The target is the quinol monooxygenase YgiN from Bacteroidota, and the binder is a 121-residue nanobody.

Target sequence: MIQSKENIVITATYQVGEENLPVVLELLRQVQSLSVLESGCMYYQAHQTMENPGEIFLYEIYENEKALNQHRLSQHFQEIVVQQIVPLLQSRNVSILKPII

Starting nanobody: QVQLVESGGGLVQAGGSLRLSCAASGYVEDFYVMGWFRQAPGKEREGVAAMQLSDEIPLYADSVKGRFTISRDKGKNTVYLQMDSLKPEDTATYYCAAKGPDPDLNSKSHWGQGTQVTVSS

Backbone model:
């Protein structure tokens, strides 16, 4: 899991209306498949809340800040997350975290 | 030690077809995901196609949808990229990448050396 204090952890919560949920889930599948192939991506998993299917939680770990920047500049982040997923969300909350211990 | 070896690149005229293959050499467990990336001179590396091997559901970049098909041999860590209706803008070095056997945080993705695809007008 966490291997260094240089690692960067991302958490994100998306709220998605029922109409858009199927397309957002498919787009997340695409983004996850390409993100885990990034050499600096240590973990990428989208989760769906069991009692509230419109609530999605992302947990991501990058080796360091450079790896996070490479993810955010990637074509799959820009074209899928920014251009296609985000406009379909009711809300998006992202936290950038560093390991303490 | 795992190595990914791409093959099938070459020179082809626009409208033509090529089939790339990527095989793991050495001792290999099943990968979680395999995919194809490409890099043209002066451009950043971009994802082209990928597939989680457990369900074999493919994904494609918009620029190649309907023209490229990713596939695999059942039960093997080998993937193919069938490239049809090739255009000059498809000219690039094509790389295979894989991660596995799980989305395990302690494993890095593996990358091949790349194979050149050149599409002439």
């Amino acid at each position: 899991m966490i291997q260094s204090k240089e690692n960067i952890v991302i958490t994100a919560t998306y709220q998605v209306g029922e109409e858009n949920l199927p397309v957002v889930l498919e787009l997340l599948r695409q983004v996850q498949s390409l993100s885990v192939l990034e050499s600096g991506c240590m973990y990428y998993q989208a989760h769906q809340t069991m009692e509230n299917p419109g609530e999605i939680f992302l947990y991501e770990i990058y080796e360091n800040e450079k790896a996070l920047n490479q993810h955010r500049l990637s074509q799959h982040f820009q074209e899928i997350v920014v251009q296609q997923i985000v406009p379909l969300l009711q809300s998006r909350n992202v936290s950038i975290l560093k390991p303490i211990i | 030690q795992v190595q990914l070896v791409e093959s099938g690149g070459g020179l082809v005229q626009a409208g033509g077809s090529l089939r790339l293959s990527c095989a793991a050499s050495g001792y290999v467990e099943d990968f979680y995901v395999m995919g194809w990336f490409r890099q043209a001179p002066g451009k950043e590396r971009e994802g082209v196609a990928a597939m989680q091997l457990s369900d074999e559901i493919p994904l494609y970049a918009d620029s190649v949808k309907g023209r490229f098909t990713i596939s695999r041999d059942k039960g093997k860590n080998t993937v193919y990229l069938q490239m049809d209706s090739l255009k000059p803008e498809d000219t690039a070095t094509y790389y295979c990448a894989a991660k596995g056997p799980d989305p395990d945080l302690n494993s890095k993705s593996h990358w091949g050396q790349g194979t050149q695809v050149t599409v002439s007008s």

The site centres on a helical stretch of the target, where L34, V36 and L37 offer a hydrophobic surface beside polar R29, Q30 and S33. All structures and binding effects here are predictions from computer-generated interfaces, not measurements. Numbering is sequential along each chain rather than by an antibody scheme, and edited positions always belong to the nanobody.

## Mutant 1

Binding after L to M at position 59 and S to E at position 109 is predicted to be weaker. In the starting design, L59 in CDR2 rests against target Q30 and L34, while S109 in CDR3 hydrogen-bonds to the backbone of target L37. The mutant has no reliable pose, so neither edit can be singled out, and both are dropped.

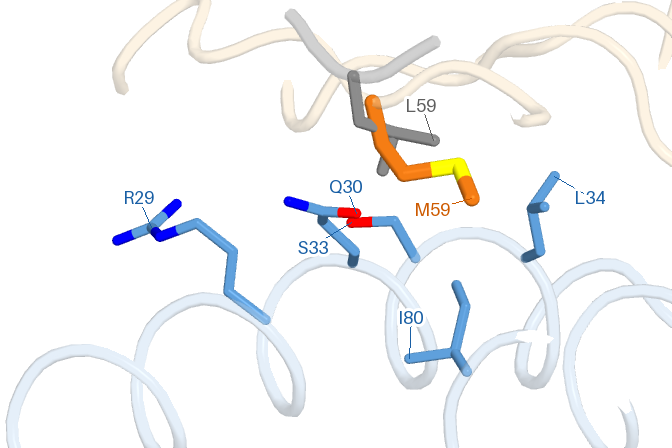
Close-up of L to M at position 59 near target Q30 and L34, with the old side chain gray, the new one orange and target residues blue. Only one of the repeated predictions is pictured each time, with dashes for its possible hydrogen bonds; the discussion ignores those that don't recur across predictions.

## Mutant 2

Once P to R at position 103 is in the sequence, predicted affinity is higher. This CDR3 proline has no lasting contact, whereas arginine hydrogen-bonds to target Q45, presumably helped by its long reach. The mutant becomes the working design.

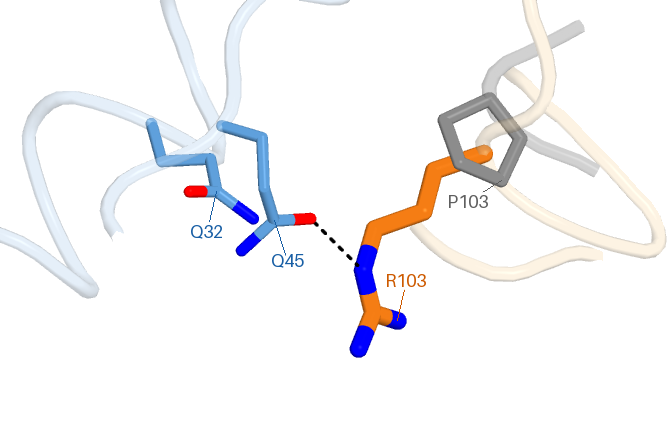
P to R at position 103, with target Q32 and Q45.

## Mutant 3

With I to R at position 57 and N to Y at position 106, predicted affinity rises far above the working design's. In CDR2, R57 keeps isoleucine's packing against target R29 and, despite that nearby positive charge, adds a salt bridge to target E26. In CDR3, N106 only grazes target M1, but the larger tyrosine lies against target Q3, N7, M42 and I61.

Nanobody K99 and S109 also gain hydrogen bonds to the backbone of target M42 and E38, respectively, and framework W111 meets target S39. Both edits are carried forward and share the credit.

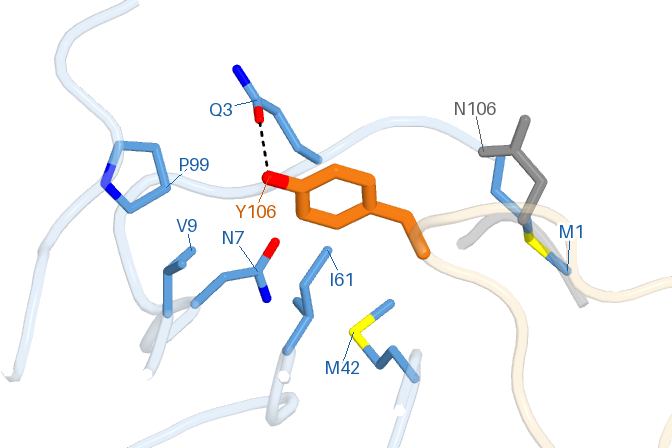
N to Y at position 106, with target Q3, N7, M42 and I61, the old binder overlaid on the new pose.

## Mutant 4

One would expect Y to R at position 32 with S to R at position 109 to bind much more weakly than the working design. Position 32 in CDR1 loses its faint contact with target V36. R109 hydrogen-bonds to the backbone of target V36, E38, S39 and C41, but the pose moves: nanobody V33 leaves target S33 and L37, and framework E46 leaves target Q75. The new bonds apparently do not repay the lost packing, and neither edit is kept.

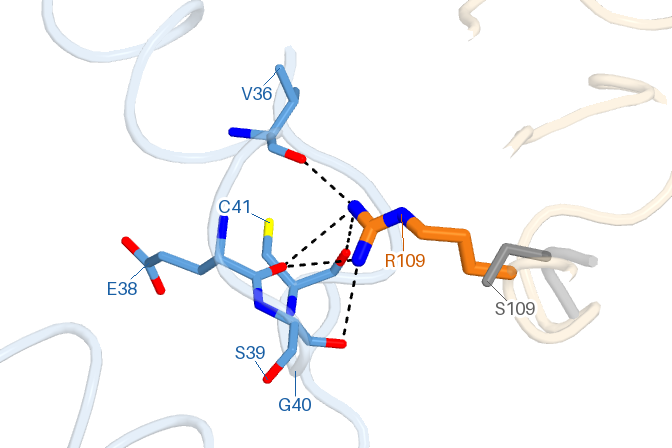
S to R at position 109, with target V36, E38, S39 and C41, the old binder overlaid on the new pose.

## Mutant 5

Together, R to K at position 57 and R to L at position 103 are predicted to destabilize the complex greatly. Lysine loses the salt bridge to target E26 and the packing on target R29, yet remains near R29's like charge. L103 gives up what are by now only light contacts with target Q32, Y43 and Q45. Nanobody V33 and E46 again lose their packing as the pose shifts. Positive charge alone seems insufficient at position 57, and both arginines stay.

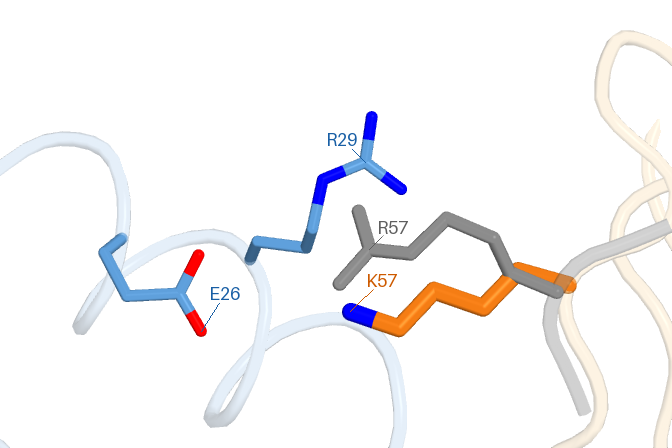
R to K at position 57, with target E26 and R29, the old binder overlaid on the new pose.

## Mutant 6

Binding after L to V at position 59 is predicted to be weaker. The shorter side chain trades target Q30 and L34 for target S33 and L37 in a displaced pose, which costs the same nanobody V33 and E46 contacts. In this background, leucine appears to seat the nanobody better, and it is retained.

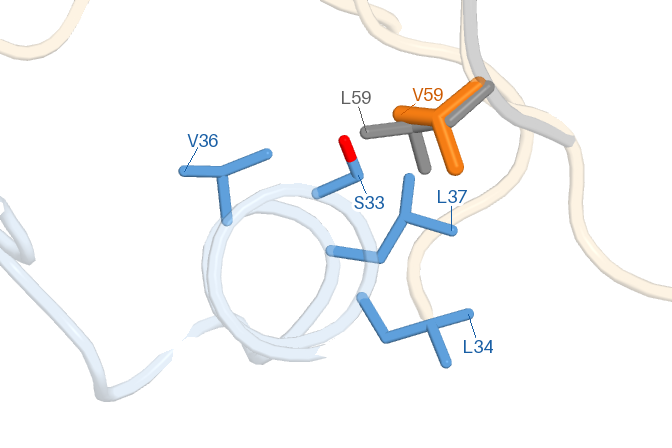
L to V at position 59, with target S33, L34 and L37, the old binder overlaid on the new pose.

## Mutant 7

Once Y to F at position 32 and L to F at position 59 are in the sequence, computed affinity is far lower. F32 loses the light touch on target V36, while F59 keeps target Q30 and L34 and also reaches target I80. These contacts do not explain so large a loss. Both edits are discarded.

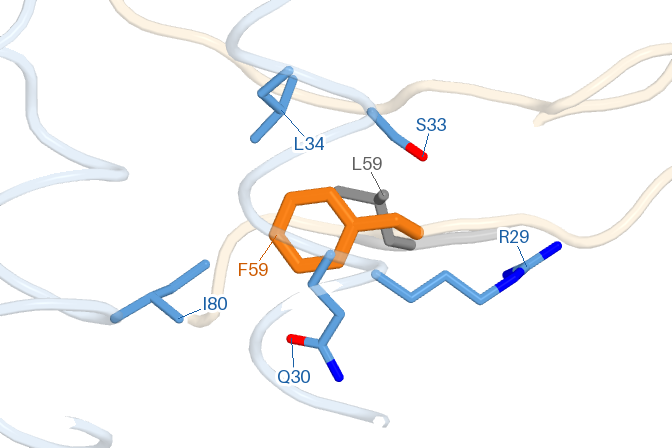
L to F at position 59, with target Q30, L34 and I80.

## Mutant 8

With S to D at position 107 and S to Y at position 109, predicted affinity sinks far below the working design's. In CDR3, S107 brushes target M1, C41 and M42, and S109 bonds to the backbone of target L37 and E38. No dependable pose emerges for the mutant. A ring may be too bulky so near the target backbone, and the working design is unchanged.

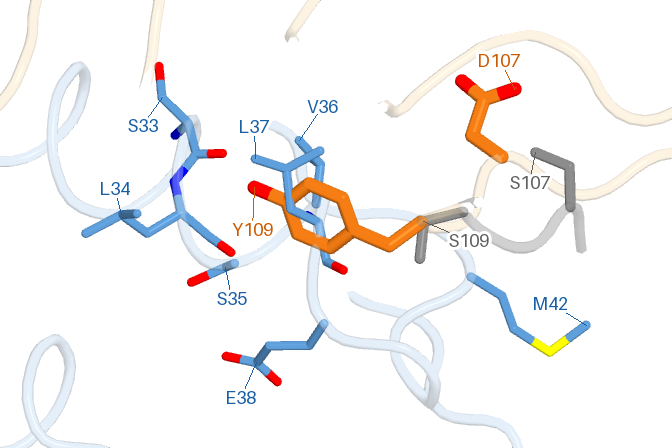
S to Y at position 109 and S to D at position 107, laid onto the earlier pose, with target L37, E38 and M42.

## Mutant 9

One would expect S to T at position 107 with S to D at position 109 to bind far more weakly. Replacing the same two serines again leaves the pose unresolved. Aspartate cannot donate a hydrogen bond as serine does, and would put negative charge near target E38, though threonine may also contribute. Neither edit is adopted.

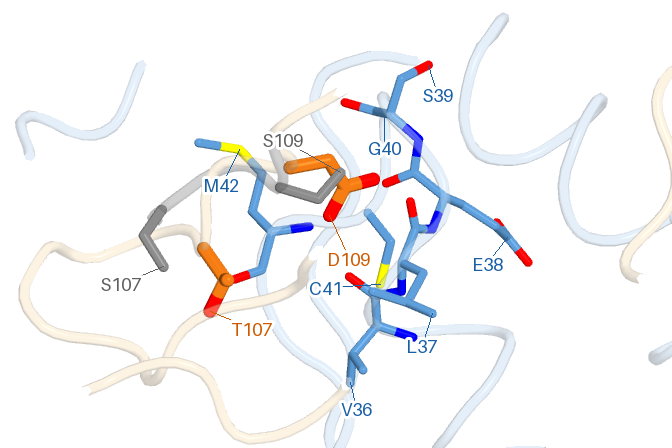
S to D at position 109 and S to T at position 107, laid onto the earlier pose, with target L37, E38 and M42.

## Mutant 10

The combination of L to V at position 105 and S to Y at position 107 destabilizes the modelled complex. In CDR3, L105 packs against target Y43, but valine only grazes target M1, and Y107 scarcely meets target M42. Nanobody K99 switches its backbone partner from target M42 to C41, and nanobody K108 loses a salt bridge to target E63. The loop probably fits less well, and the edits are dropped.

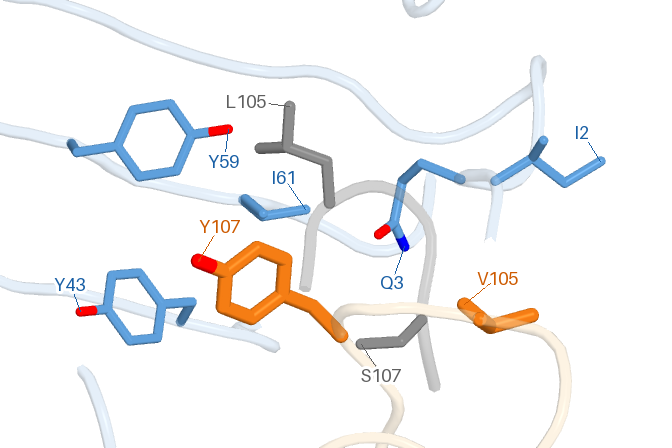
S to Y at position 107 and L to V at position 105, with target Y43 and I61, the old binder overlaid on the new pose.

## Mutant 11

Binding after G to Y at position 35 and S to D at position 107 is predicted to be much weaker. G35 in CDR1 lies just within reach of target L37, where a ring may not fit. However, the mutant cannot be placed with confidence, and D107 also appears in mutant 8, so the cause is uncertain. The working design stands.

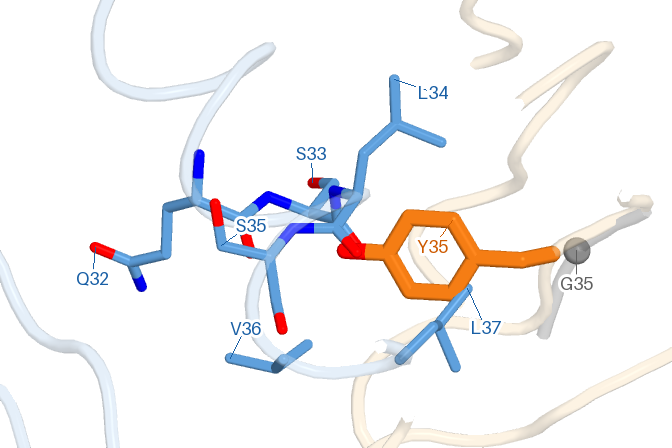
G to Y at position 35, laid onto the earlier pose, with target L34, V36 and L37.

## Mutant 12

Once P to S at position 58 and S to L at position 109 are in the sequence, expected affinity is far lower. P58 touches target R29 lightly and may stiffen CDR2, while leucine brings bulk to the position beside target L37 and E38. No trustworthy pose is found, and both edits are set aside.

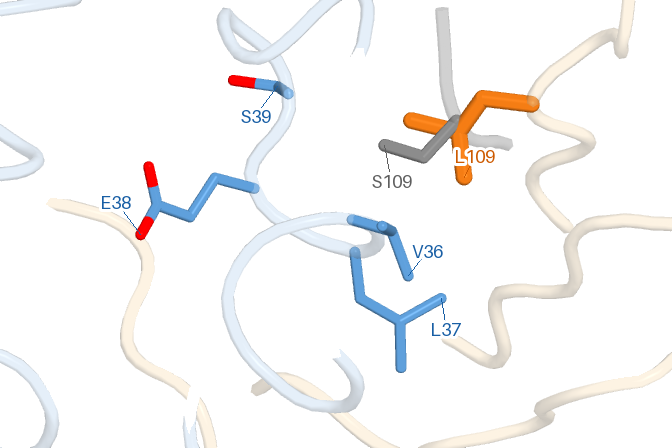
S to L at position 109, with target V36, L37, E38 and S39.

## Mutant 13

With Y to V at position 32 and L to F at position 105, affinity probably stays level with the working design's. Neither new residue holds a contact, so target V36 and Y43 each lose a partner. Nanobody K99 and W111 lose target M42 and S39, respectively, while the backbone of nanobody P58 gains a hydrogen bond to target R29. The contacts do not clearly account for the tie, and the edits are not kept.

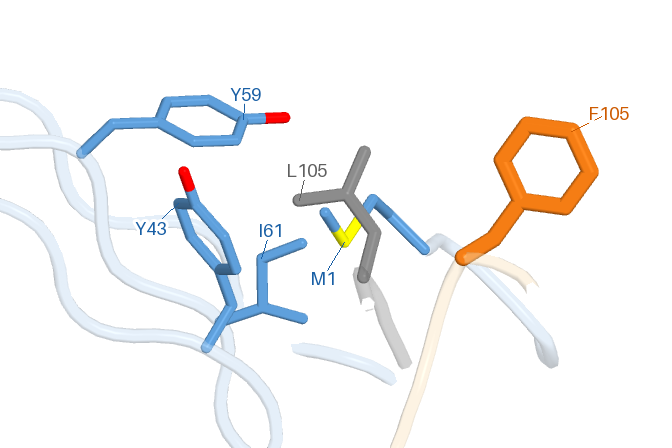
L to F at position 105, with target M1, Y43, Y59 and I61.

## Mutant 14

One would expect V to I at position 33 with S to A at position 109 to bind more tightly. In CDR1, isoleucine covers the same target S33, V36 and L37 as valine, perhaps more fully. Alanine gives up serine's hydrogen bonds but still packs on target L37, suggesting that small size matters more here than the hydroxyl. Both edits enter the working design.

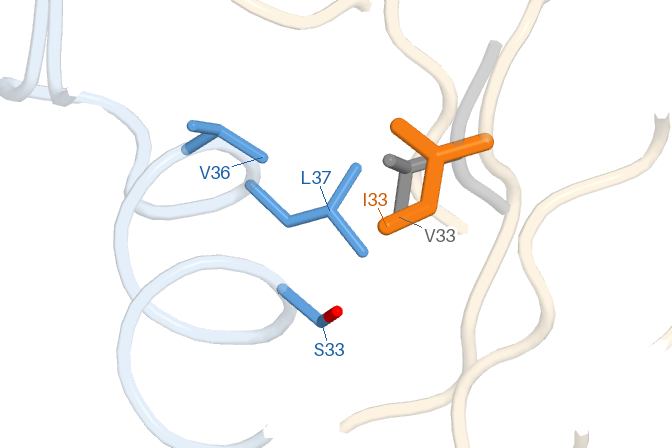
V to I at position 33, with target S33, V36 and L37.

## Mutant 15

Together, L to V at position 59 and Y to P at position 106 are predicted to stabilize the complex. Unlike in mutant 6, V59 keeps target Q30 and L34. Y106 by now packs only on target I2, whereas proline reaches target M42 and I61 and may steady CDR3. Nanobody A50 gains target S33, and nanobody K99 bonds to the backbone of target V36 and C41. Valine's effect seems to depend on the surrounding sequence, and both edits are carried forward.

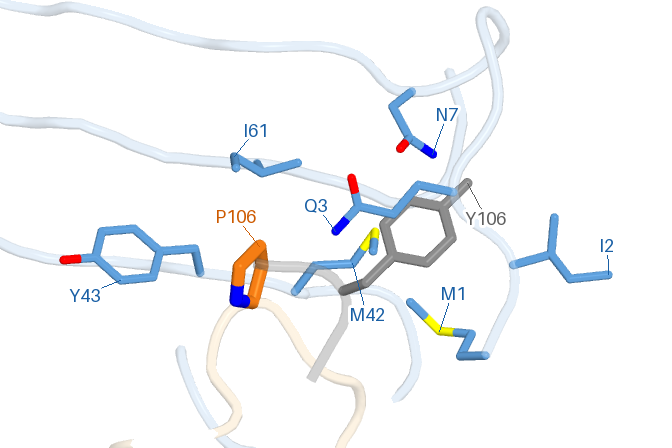
Y to P at position 106, with target I2, M42 and I61.

## Mutant 16

Binding after A to V at position 97 and K to F at position 99 is predicted to be far weaker. In CDR3, A97 sits against target L37, and K99 donates hydrogen bonds to the backbone of target V36 and C41, which a phenyl ring cannot do. Valine may also crowd target L37. The pose becomes indeterminate, and both edits are rejected.

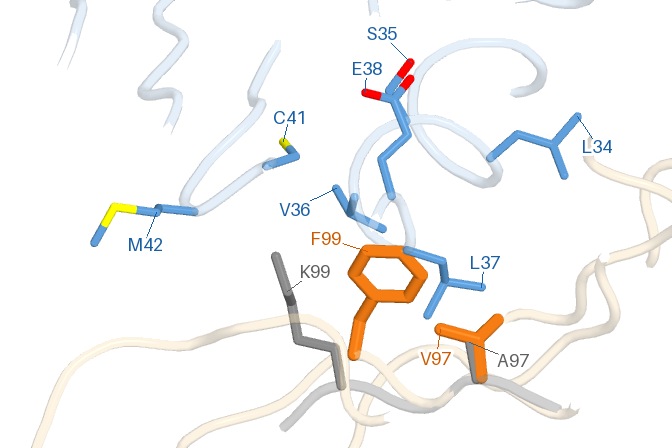
K to F at position 99 and A to V at position 97, laid onto the earlier pose, with target V36, L37 and C41.

## The final design

Mutant 15 is the best overall, with a confidently modelled interface and much stronger predicted binding than the start.

Final sequence: QVQLVESGGGLVQAGGSLRLSCAASGYVEDFYIMGWFRQAPGKEREGVAAMQLSDERPVYADSVKGRFTISRDKGKNTVYLQMDSLKPEDTATYYCAAKGPDRDLPSKAHWGQGTQVTVSS

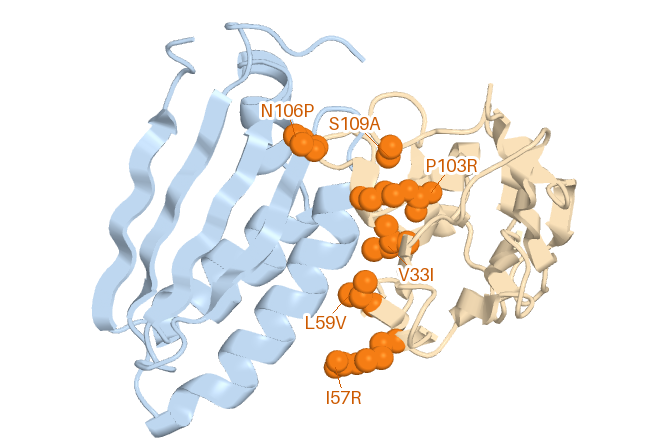
The final complex, with the target pale blue, the binder pale orange and side chains that differ from the start as orange spheres.

## What the target wants

The predictions favor close nonpolar packing on target L34, V36 and L37, supplied by nanobody I33, F37, A50, V59, A97 and A109. Position 109 suits a small side chain, since every mutant with a larger or charged one fares worse, although each carries a second edit. Position 59 takes leucine or valine, depending on context.

Around this core, the models favor nanobody R57 pairing with target E26, K108 with target E63, and K99 bonding to the target backbone. Arginine is preferred to proline at position 103, although its hydrogen bond does not persist. Nanobody P106 covers target M42 and I61 with a compact nonpolar ring, beside a small S107.

The predictions argue against replacing nanobody R57, K99 or S107, and against added bulk near target L37. They also disfavor gaining new contacts at the cost of pulling nanobody position 33 off the helix.